Editing a nanobody against a UTRA domain

The target was a UTRA domain-containing protein from Micrococcales, possibly one domain of a longer chain. Its site lay largely across beta strands bearing both hydrophobic and charged side chains, bordered by the N-terminus, loops and a short stretch of helix.

Target sequence: MVRRENWYFADDEPMQQGVTYIPSEVAEGTPLADSADMGKGSLYARFADRGYVIASIREEVSARMPGPDEARRLHIPDGIPVLEVLHTGIDTAGRPFEVTRFVMRADYNAVQYTMPINEEGAK

Starting nanobody, 115 residues: QVQLVESGGGLVQAGGSLRLSCAASGFLRDAFVSAWYRQAPGKEREWVAAIIGIGGETKYADSVKGRFTISRDNAKNTVYLQMNSLKPEDTAVYYCYVIGRGEYWGQGTQVTVSA

A model of the two together, with the target as the first chain:
């Protein structure tokens, strides 16, 4: 398993942390296994180079109070909750191939959805 | 550490059913994805089914859709694969797989489907 940690800042203040878990079989023999430098393109471009073509993303969003370590690392004031997002990349075969946990200061972040209504997406 | 132990494999005639179980020694609640893979002799290991996240959405490989059902019992730390309408081509070693804060494989259970 490859574990990649990413930090996101606003004006030098940490505002969210993401931790991506990549199955060993997906990461094997690629830059994903050992490089912080993803090169040009997105993480999904690197997955596509390996034959894992993204078809959908599944996200589960929840709110909770931060643990002490999270509050310290994200500089979270008392009384400020976090948003937790469990993100799963799913390939064209329906196989989950990448999972990411985001922890976001709720005072700096929002999660937004726009859901078009059309017959091609209706099921 | 989490250990995964598969059970429920065996020999069955074509058209028959088996239920595989995967018992975890740790909490599956930290797992984002629980899945079943299978490997036939001389073939690459292939994904069969997955159950994803707390909401428990299920996904299946095309070859098993409508015949296999993945499910999870969080109270028992167990993942199941119900296999119906079995075919000789379903013959394989079936592996339980879990990924979340760690990546874990079971040792596998043999399923043999005779004509």
């Amino acid at each position: 398993m490859v574990r990649r940690e990413n930090w996101y800042f606003a004006d030098d203040e940490p505002m969210q942390q993401g931790v991506t878990y990549i199955p060993s079989e997906v990461a094997e023999g690629t830059p994903l296994a050992d490089s912080a430098d993803m090169g040009k393109g997105s993480l999904y471009a690197r997955f596509a180079d390996r034959g894992y073509v993204i078809a959908s993303i599944r996200e589960e969003v929840s709110a909770r109070m931060p643990g002490p370590d999270e509050a310290r690392r994200l500089h979270i004031p008392d009384g400020i909750p976090v948003l937790e997002v469990l993100h799963t990349g799913i390939d064209t075969a329906g196989r989950p191939f990448e999972v990411t946990r985001f922890v976001m200061r709720a005072d700096y972040n929002a999660v937004q959805y726009t859901m078009p209504i059309n017959e091609e997406g209706a099921k | 550490q989490v250990q995964l132990v598969e059970s429920g494999g065996g020999l069955v005639q074509a058209g028959g059913s088996l239920r595989l179980s995967c018992a975890a020694s740790g909490f599956l609640r930290d797992a984002f994805v629980s899945a079943w893979y299978r490997q036939a002799p001389g073939k690459e290991r292939e994904w069969v089914a997955a159950i994803i996240g707390i909401g428990g959405e299920t996904k299946y490989a095309d070859s098993v859709k409508g015949r296999f059902t993945i499910s999870r019992d969080n109270a028992k730390n167990t993942v199941y694969l119900q296999m119906n309408s079995l075919k000789p081509e379903d013959t394989a070693v079936y592996y339980c797989y879990v990924i979340g804060r760690g990546e874990y494989w079971g040792q596998g259970t043999q399923v043999t489907v005779s004509a």

Residues are numbered sequentially along each chain, not by an antibody scheme. All structures and effects described here came from computational prediction, and real binding may differ.

In the starting model, the nanobody's Phe32 in CDR1 lay against target Tyr21, Leu86, Val99 and Arg101, while its Val33, Trp47, Ala50 and Ile52 gathered around target Pro96. CDR2 met target Arg58 and Glu60, and CDR3 reached target Met1 and Tyr21 through Ser24. Each step edited the nanobody and was compared with the parent sequence, the best design up to that point.

The first step, p.Arg101Glu in CDR3, was predicted to strengthen binding. The original arginine sat close to the target's own Arg101, putting like charges together. Glutamate replaced that likely repulsion with a salt bridge and also hydrogen-bonded to target Tyr21. The edit entered the parent sequence.

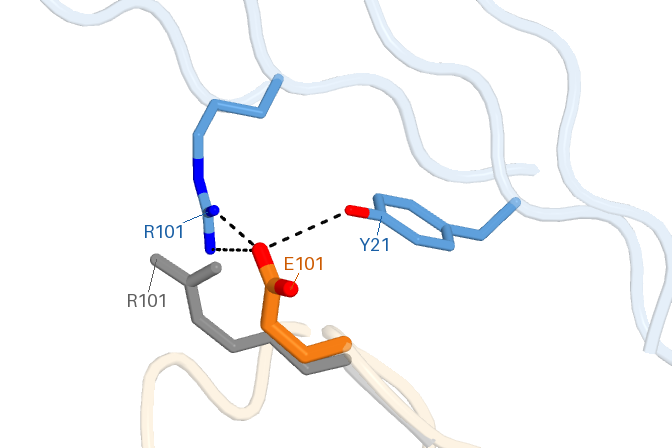
The p.Arg101Glu edit beside target Tyr21 and Arg101, with the old side chain gray, the new one orange and target residues blue. These views use one predicted model apiece and draw its polar contacts as dashes; the description keeps to bonds found in a majority of the models.

Next, p.Tyr97Phe in CDR3 left predicted binding about the same and was not kept. Either ring only grazed target Pro23, so the hydroxyl apparently contributed little. Elsewhere, the nanobody's Ile54 lost contact with target Leu86.

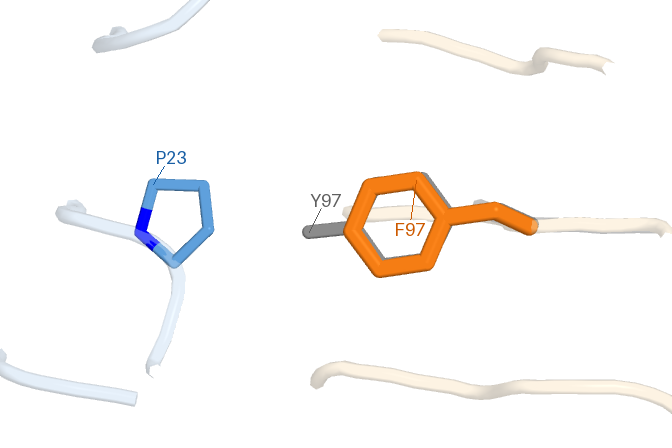
The p.Tyr97Phe edit near target Pro23.

In CDR2, p.Ile54Tyr was favored by the calculation. Isoleucine had touched target Leu86 and made a backbone hydrogen bond to target Glu60. Tyrosine preserved that bond, laid its side chain against Glu60 and hydrogen-bonded to target Glu84. A ring with a polar tip seemed to suit this acidic patch, and Tyr54 was carried forward.

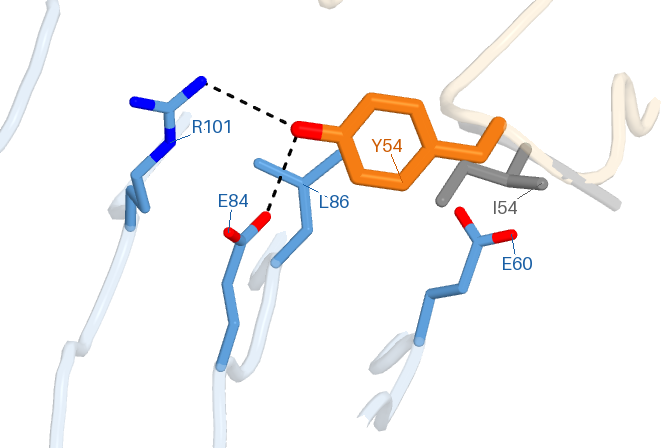
The p.Ile54Tyr edit with target Glu60, Glu84, Leu86 and Arg101.

At the neighboring position, p.Gly55Lys was expected to make little difference to affinity. The backbone hydrogen bond to target Glu60 survived, and lysine added side-chain contact with that residue, though no salt bridge. The parent sequence kept glycine.

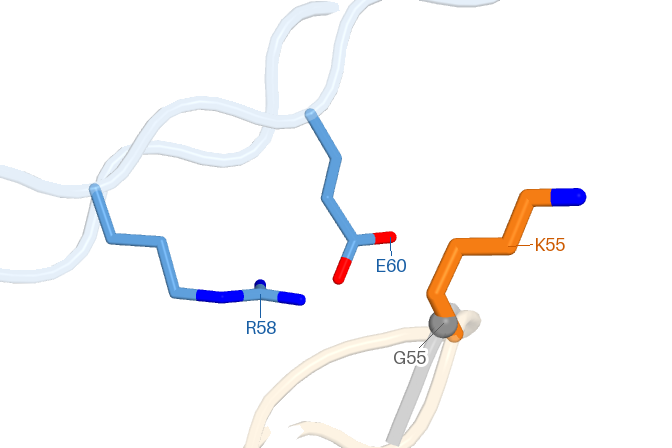
The p.Gly55Lys edit with target Arg58 and Glu60.

The calculation was similarly indifferent to p.Val33Ile in CDR1. The longer side chain still rested on target Pro96 and now reached Val99. However, the nanobody's Asp30 lost a salt bridge it had in the parent sequence with target Arg101, and its Ile99 left target Tyr21, perhaps offsetting the gain. Valine stayed.

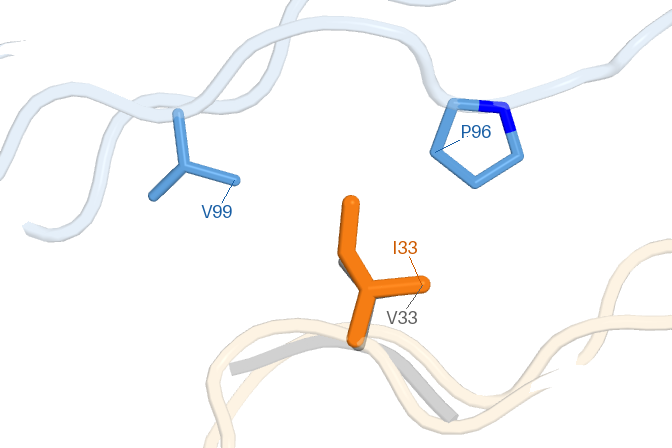
The p.Val33Ile edit with target Pro96 and Val99.

In CDR3, p.Glu103Tyr was predicted to weaken binding and was set aside. Glutamate had hydrogen-bonded to the backbone of target Met1 and Ser24 and to the Ser24 side chain. Tyrosine traded these for a bond to the target's Tyr21 backbone and contact along Met1, Tyr21, Ile22 and Pro23. The nanobody's Ile99 also shifted from target Met1 and Tyr21 toward Val99, and the Asp30 salt bridge was lost. Broader contact apparently could not replace the carboxylate's hydrogen bonds.

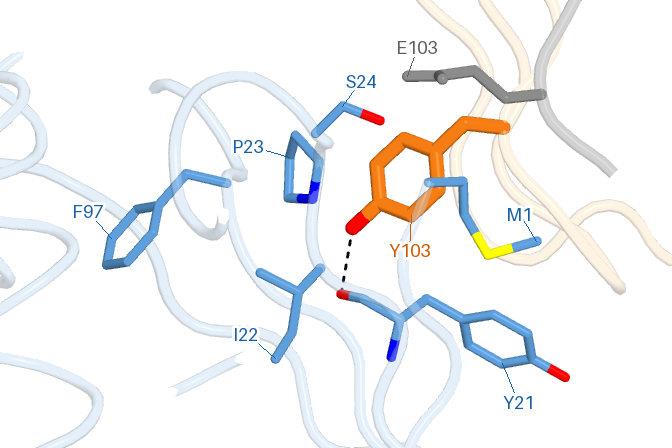
The p.Glu103Tyr edit with target Met1, Tyr21, Ile22, Pro23, Ser24 and Phe97.

With p.Lys59Arg in CDR2, expected affinity hardly moved. Lysine had skimmed target Ile90 and Gly94, whereas arginine settled against Ile90. It gained no charged partner, which may explain why the closer fit earned nothing, and the edit was dropped.

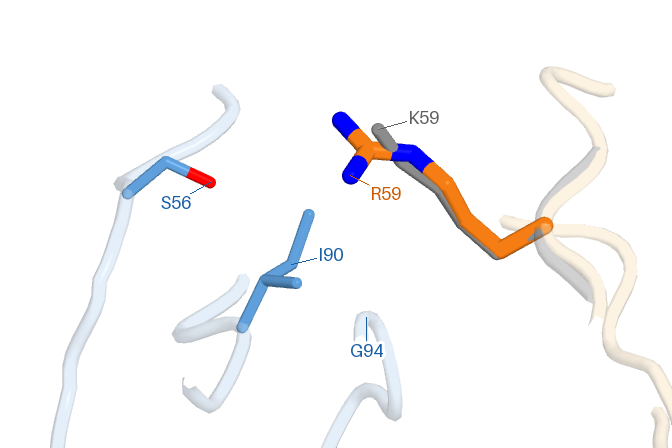
The p.Lys59Arg edit with target Ser56, Ile90 and Gly94.

Back in CDR3, p.Tyr97His was neither favored nor disfavored by the calculation. The smaller, more polar ring stayed at the fringe of target Pro23. The Asp30 salt bridge and the contact of nanobody Ile99 with target Tyr21 disappeared without evident cost. Tyrosine was retained.

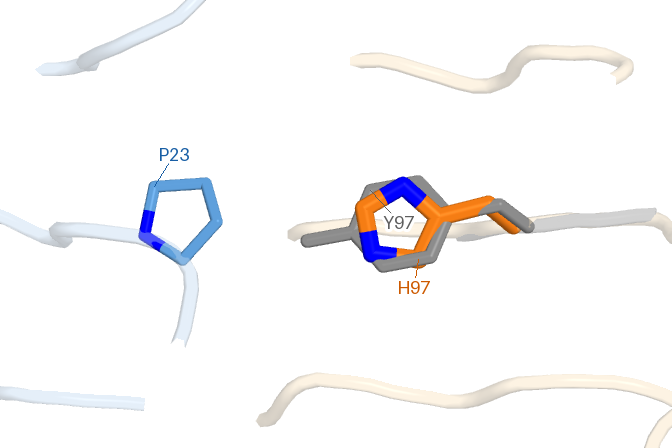
The p.Tyr97His edit near target Pro23.

The CDR3 edit p.Ile99Phe had no clear effect on predicted binding. Isoleucine already covered target Met1, Tyr21 and Pro23; phenylalanine extended this to Ile22 and Val99, while the Asp30 salt bridge was lost. There was room for a larger hydrophobic group but no net reward, so the parent sequence stood.

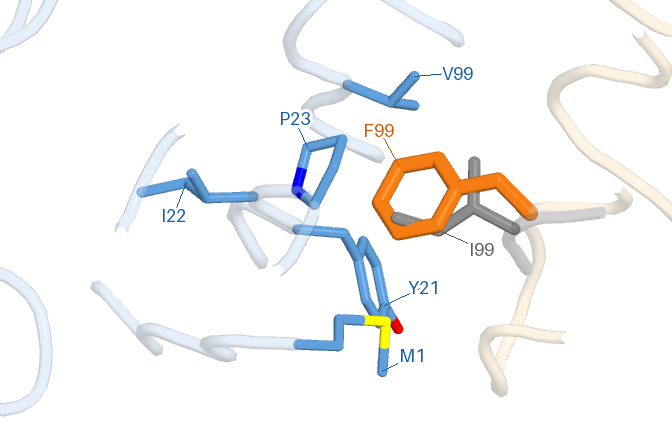
The p.Ile99Phe edit with target Met1, Tyr21, Ile22, Pro23 and Val99.

The following step, p.Tyr97Glu, was expected to reduce affinity sharply and was discarded. Glutamate lost even tyrosine's slight touch on target Pro23, and nanobody Ile99 came away from target Met1 and Tyr21. Those changes hardly explained so large an effect. Since phenylalanine and histidine were tolerated, a ring here may support the CDR3 conformation, or an unpaired negative charge may be costly.

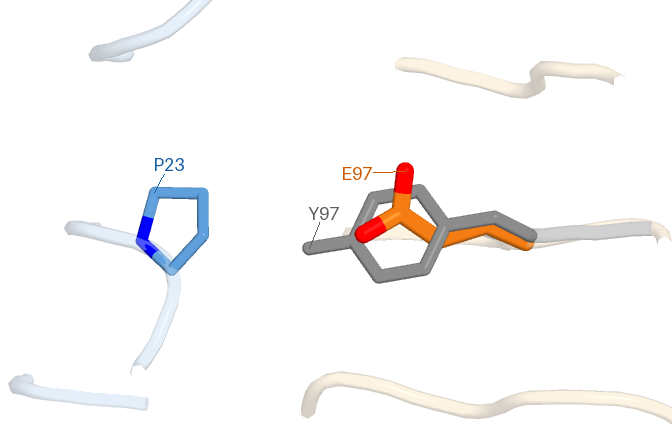
The p.Tyr97Glu edit near target Pro23.

In CDR2, p.Ile52Ala was strongly disfavored by the calculation. Isoleucine had fitted against target Arg58, Thr88 and Pro96, and with alanine the nanobody could no longer be placed reliably. A methyl group probably left too much of that space empty, so Ile52 remained.

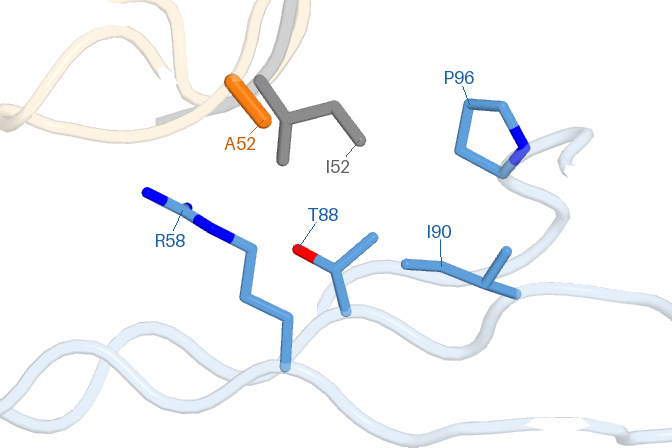
The p.Ile52Ala edit with target Arg58, Thr88, Ile90 and Pro96.

The edit p.Glu103Pro was predicted to weaken binding greatly and was also left behind. Its binding geometry was too uncertain for contacts to be read. Proline cannot reproduce glutamate's hydrogen bonds to target Met1 and Ser24, and its constrained backbone may also have distorted CDR3.

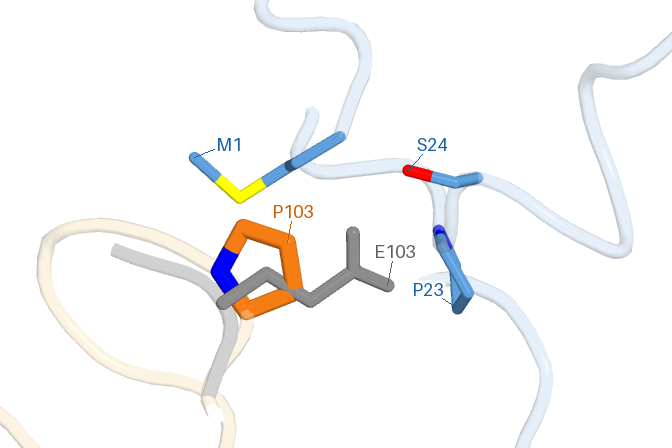
The p.Glu103Pro variant laid onto the earlier design's pose, with target Met1, Pro23 and Ser24.

One position earlier, p.Gly102Trp left expected affinity essentially unchanged and was not adopted. Despite its bulk, tryptophan only brushed target Met1, as glycine had. The nanobody's Glu103 gained contact with target Ser24, while its Ile99 withdrew from target Met1, Tyr21 and Pro23, suggesting that this hydrophobic contact was negotiable.

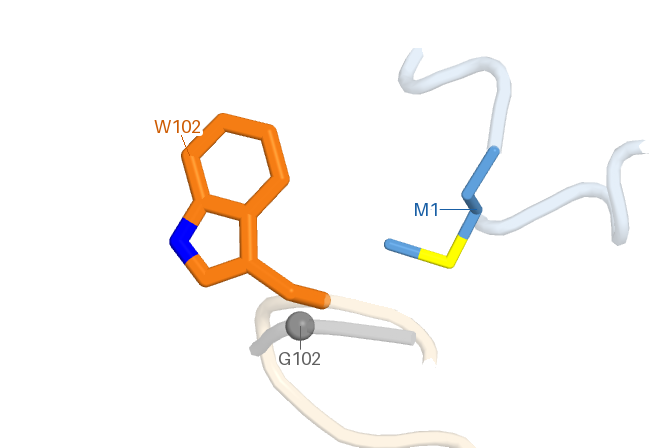
The p.Gly102Trp edit near target Met1.

A step combining p.Val33Ile, p.Gly55Lys and p.Ile99Leu was expected to enhance affinity. Ile33 added target Val99 to its Pro96 contact, Lys55 leaned on target Glu60 while keeping the backbone bond, and Leu99 held target Met1 and Pro23 but not Tyr21. The nanobody's Glu101 gained a salt bridge to target Arg3 and its Glu103 drew against target Ser24, although the Asp30 salt bridge was lost. The first two edits had been neutral alone and leucine was never tried separately, so no single edit could be credited. All three joined the parent sequence.

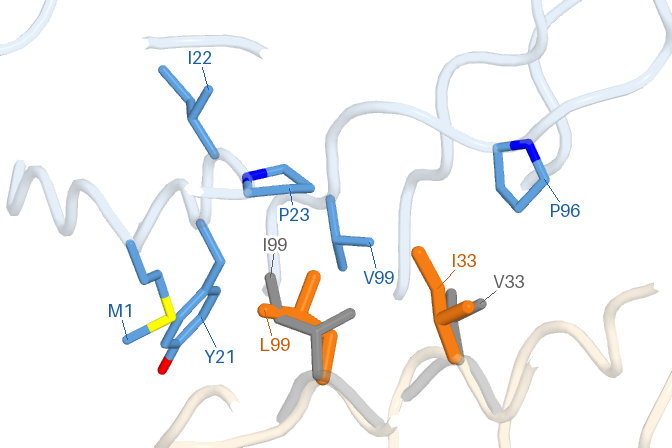
The p.Ile99Leu and p.Val33Ile edits with target Met1, Tyr21, Ile22, Pro23, Pro96 and Val99.

On this background, p.Gly102Ile was predicted to leave binding much as it was. Like glycine and tryptophan, isoleucine made only glancing contact with target Met1, so the position seemed to offer a side chain little to grip. Glycine was kept.

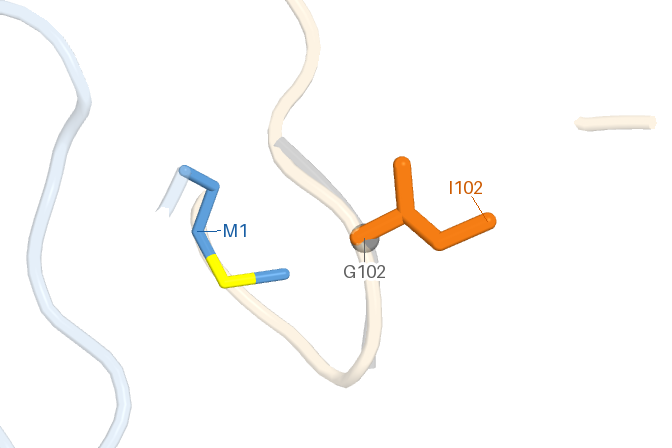
The p.Gly102Ile edit near target Met1.

Together, p.Tyr54Lys, p.Gly100Asp and p.Gly102Leu were disfavored by the calculation. Lys54 kept the backbone bond to target Glu60 and formed a salt bridge with Glu84, but gave up the ring's contact with Glu60, Glu84 and Leu86. In CDR3, Asp100 only skirted target Tyr21, and Leu102 target Met1, much as the glycines had. The nanobody's Leu99 lost target Met1 and Pro23, and its Glu101 lost target Arg3. Either the missing ring or a disturbed CDR3 could have been responsible, and none of these edits was retained.

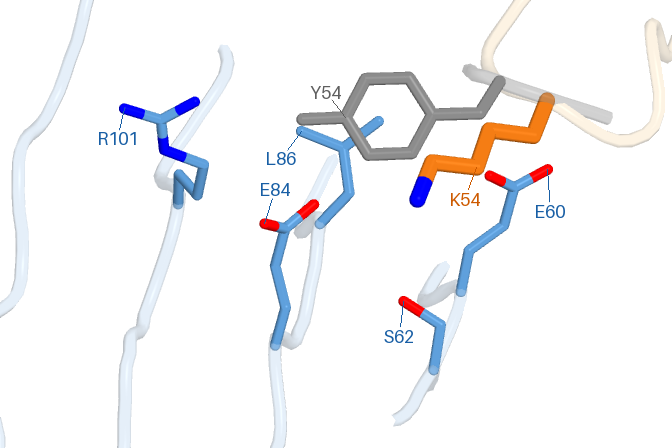
The p.Tyr54Lys edit with target Glu60, Ser62, Glu84, Leu86 and Arg101.

The edit p.Glu103Asp was expected to reduce affinity and was not taken up. Aspartate preserved the charge and the hydrogen bonds to target Met1 and Ser24, but no longer lay snugly against Pro23 and Ser24, and nanobody Leu99 lost target Met1. Glutamate's extra methylene apparently let it make those bonds while also fitting the surface.

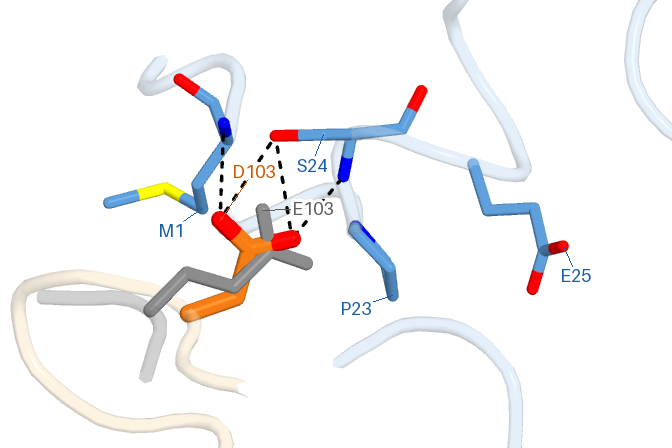
The p.Glu103Asp edit with target Met1, Pro23, Ser24 and Glu25.

The best design overall carried p.Val33Ile, p.Ile54Tyr, p.Gly55Lys, p.Ile99Leu and p.Arg101Glu. It was predicted to bind far more strongly than the starting nanobody, with a confidently modelled interface.

Final sequence: QVQLVESGGGLVQAGGSLRLSCAASGFLRDAFISAWYRQAPGKEREWVAAIIGYKGETKYADSVKGRFTISRDNAKNTVYLQMNSLKPEDTAVYYCYVLGEGEYWGQGTQVTVSA

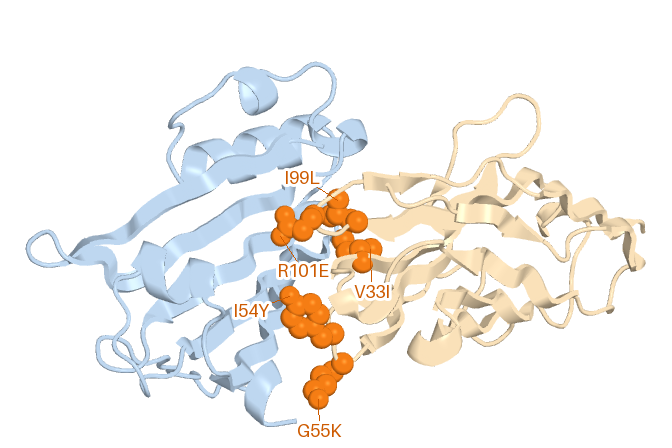
The whole final complex, with the target pale blue, the nanobody pale orange and side chains that differ from the start as orange spheres.

For this target, the predictions favored a hydrophobic center ringed by well-matched polar groups. The center comprised nanobody Phe32 on target Tyr21, Leu86, Val99 and Arg101, and Ile33, Trp47, Ala50 and Ile52 around target Pro96. Position 52 appeared to need isoleucine's bulk, whereas Phe32, Trp47 and Ala50 were never varied. Around it, the calculation preferred an acid at nanobody position 101 facing target Arg101 and Arg3, tyrosine at 54 reaching target Glu60 and Glu84, and glutamate specifically at 103 against target Met1 and Ser24. The backbone at 54 and 55 held target Glu60, and the untested Glu57 paired with target Arg58. Ile33, Lys55 and Leu99 were favored only as a set, while position 97 accepted each ring tried and extra bulk at 102 brought nothing. The predictions argued against a positive charge at nanobody position 101, glutamate at 97, alanine at 52, and tyrosine, proline or even aspartate at 103.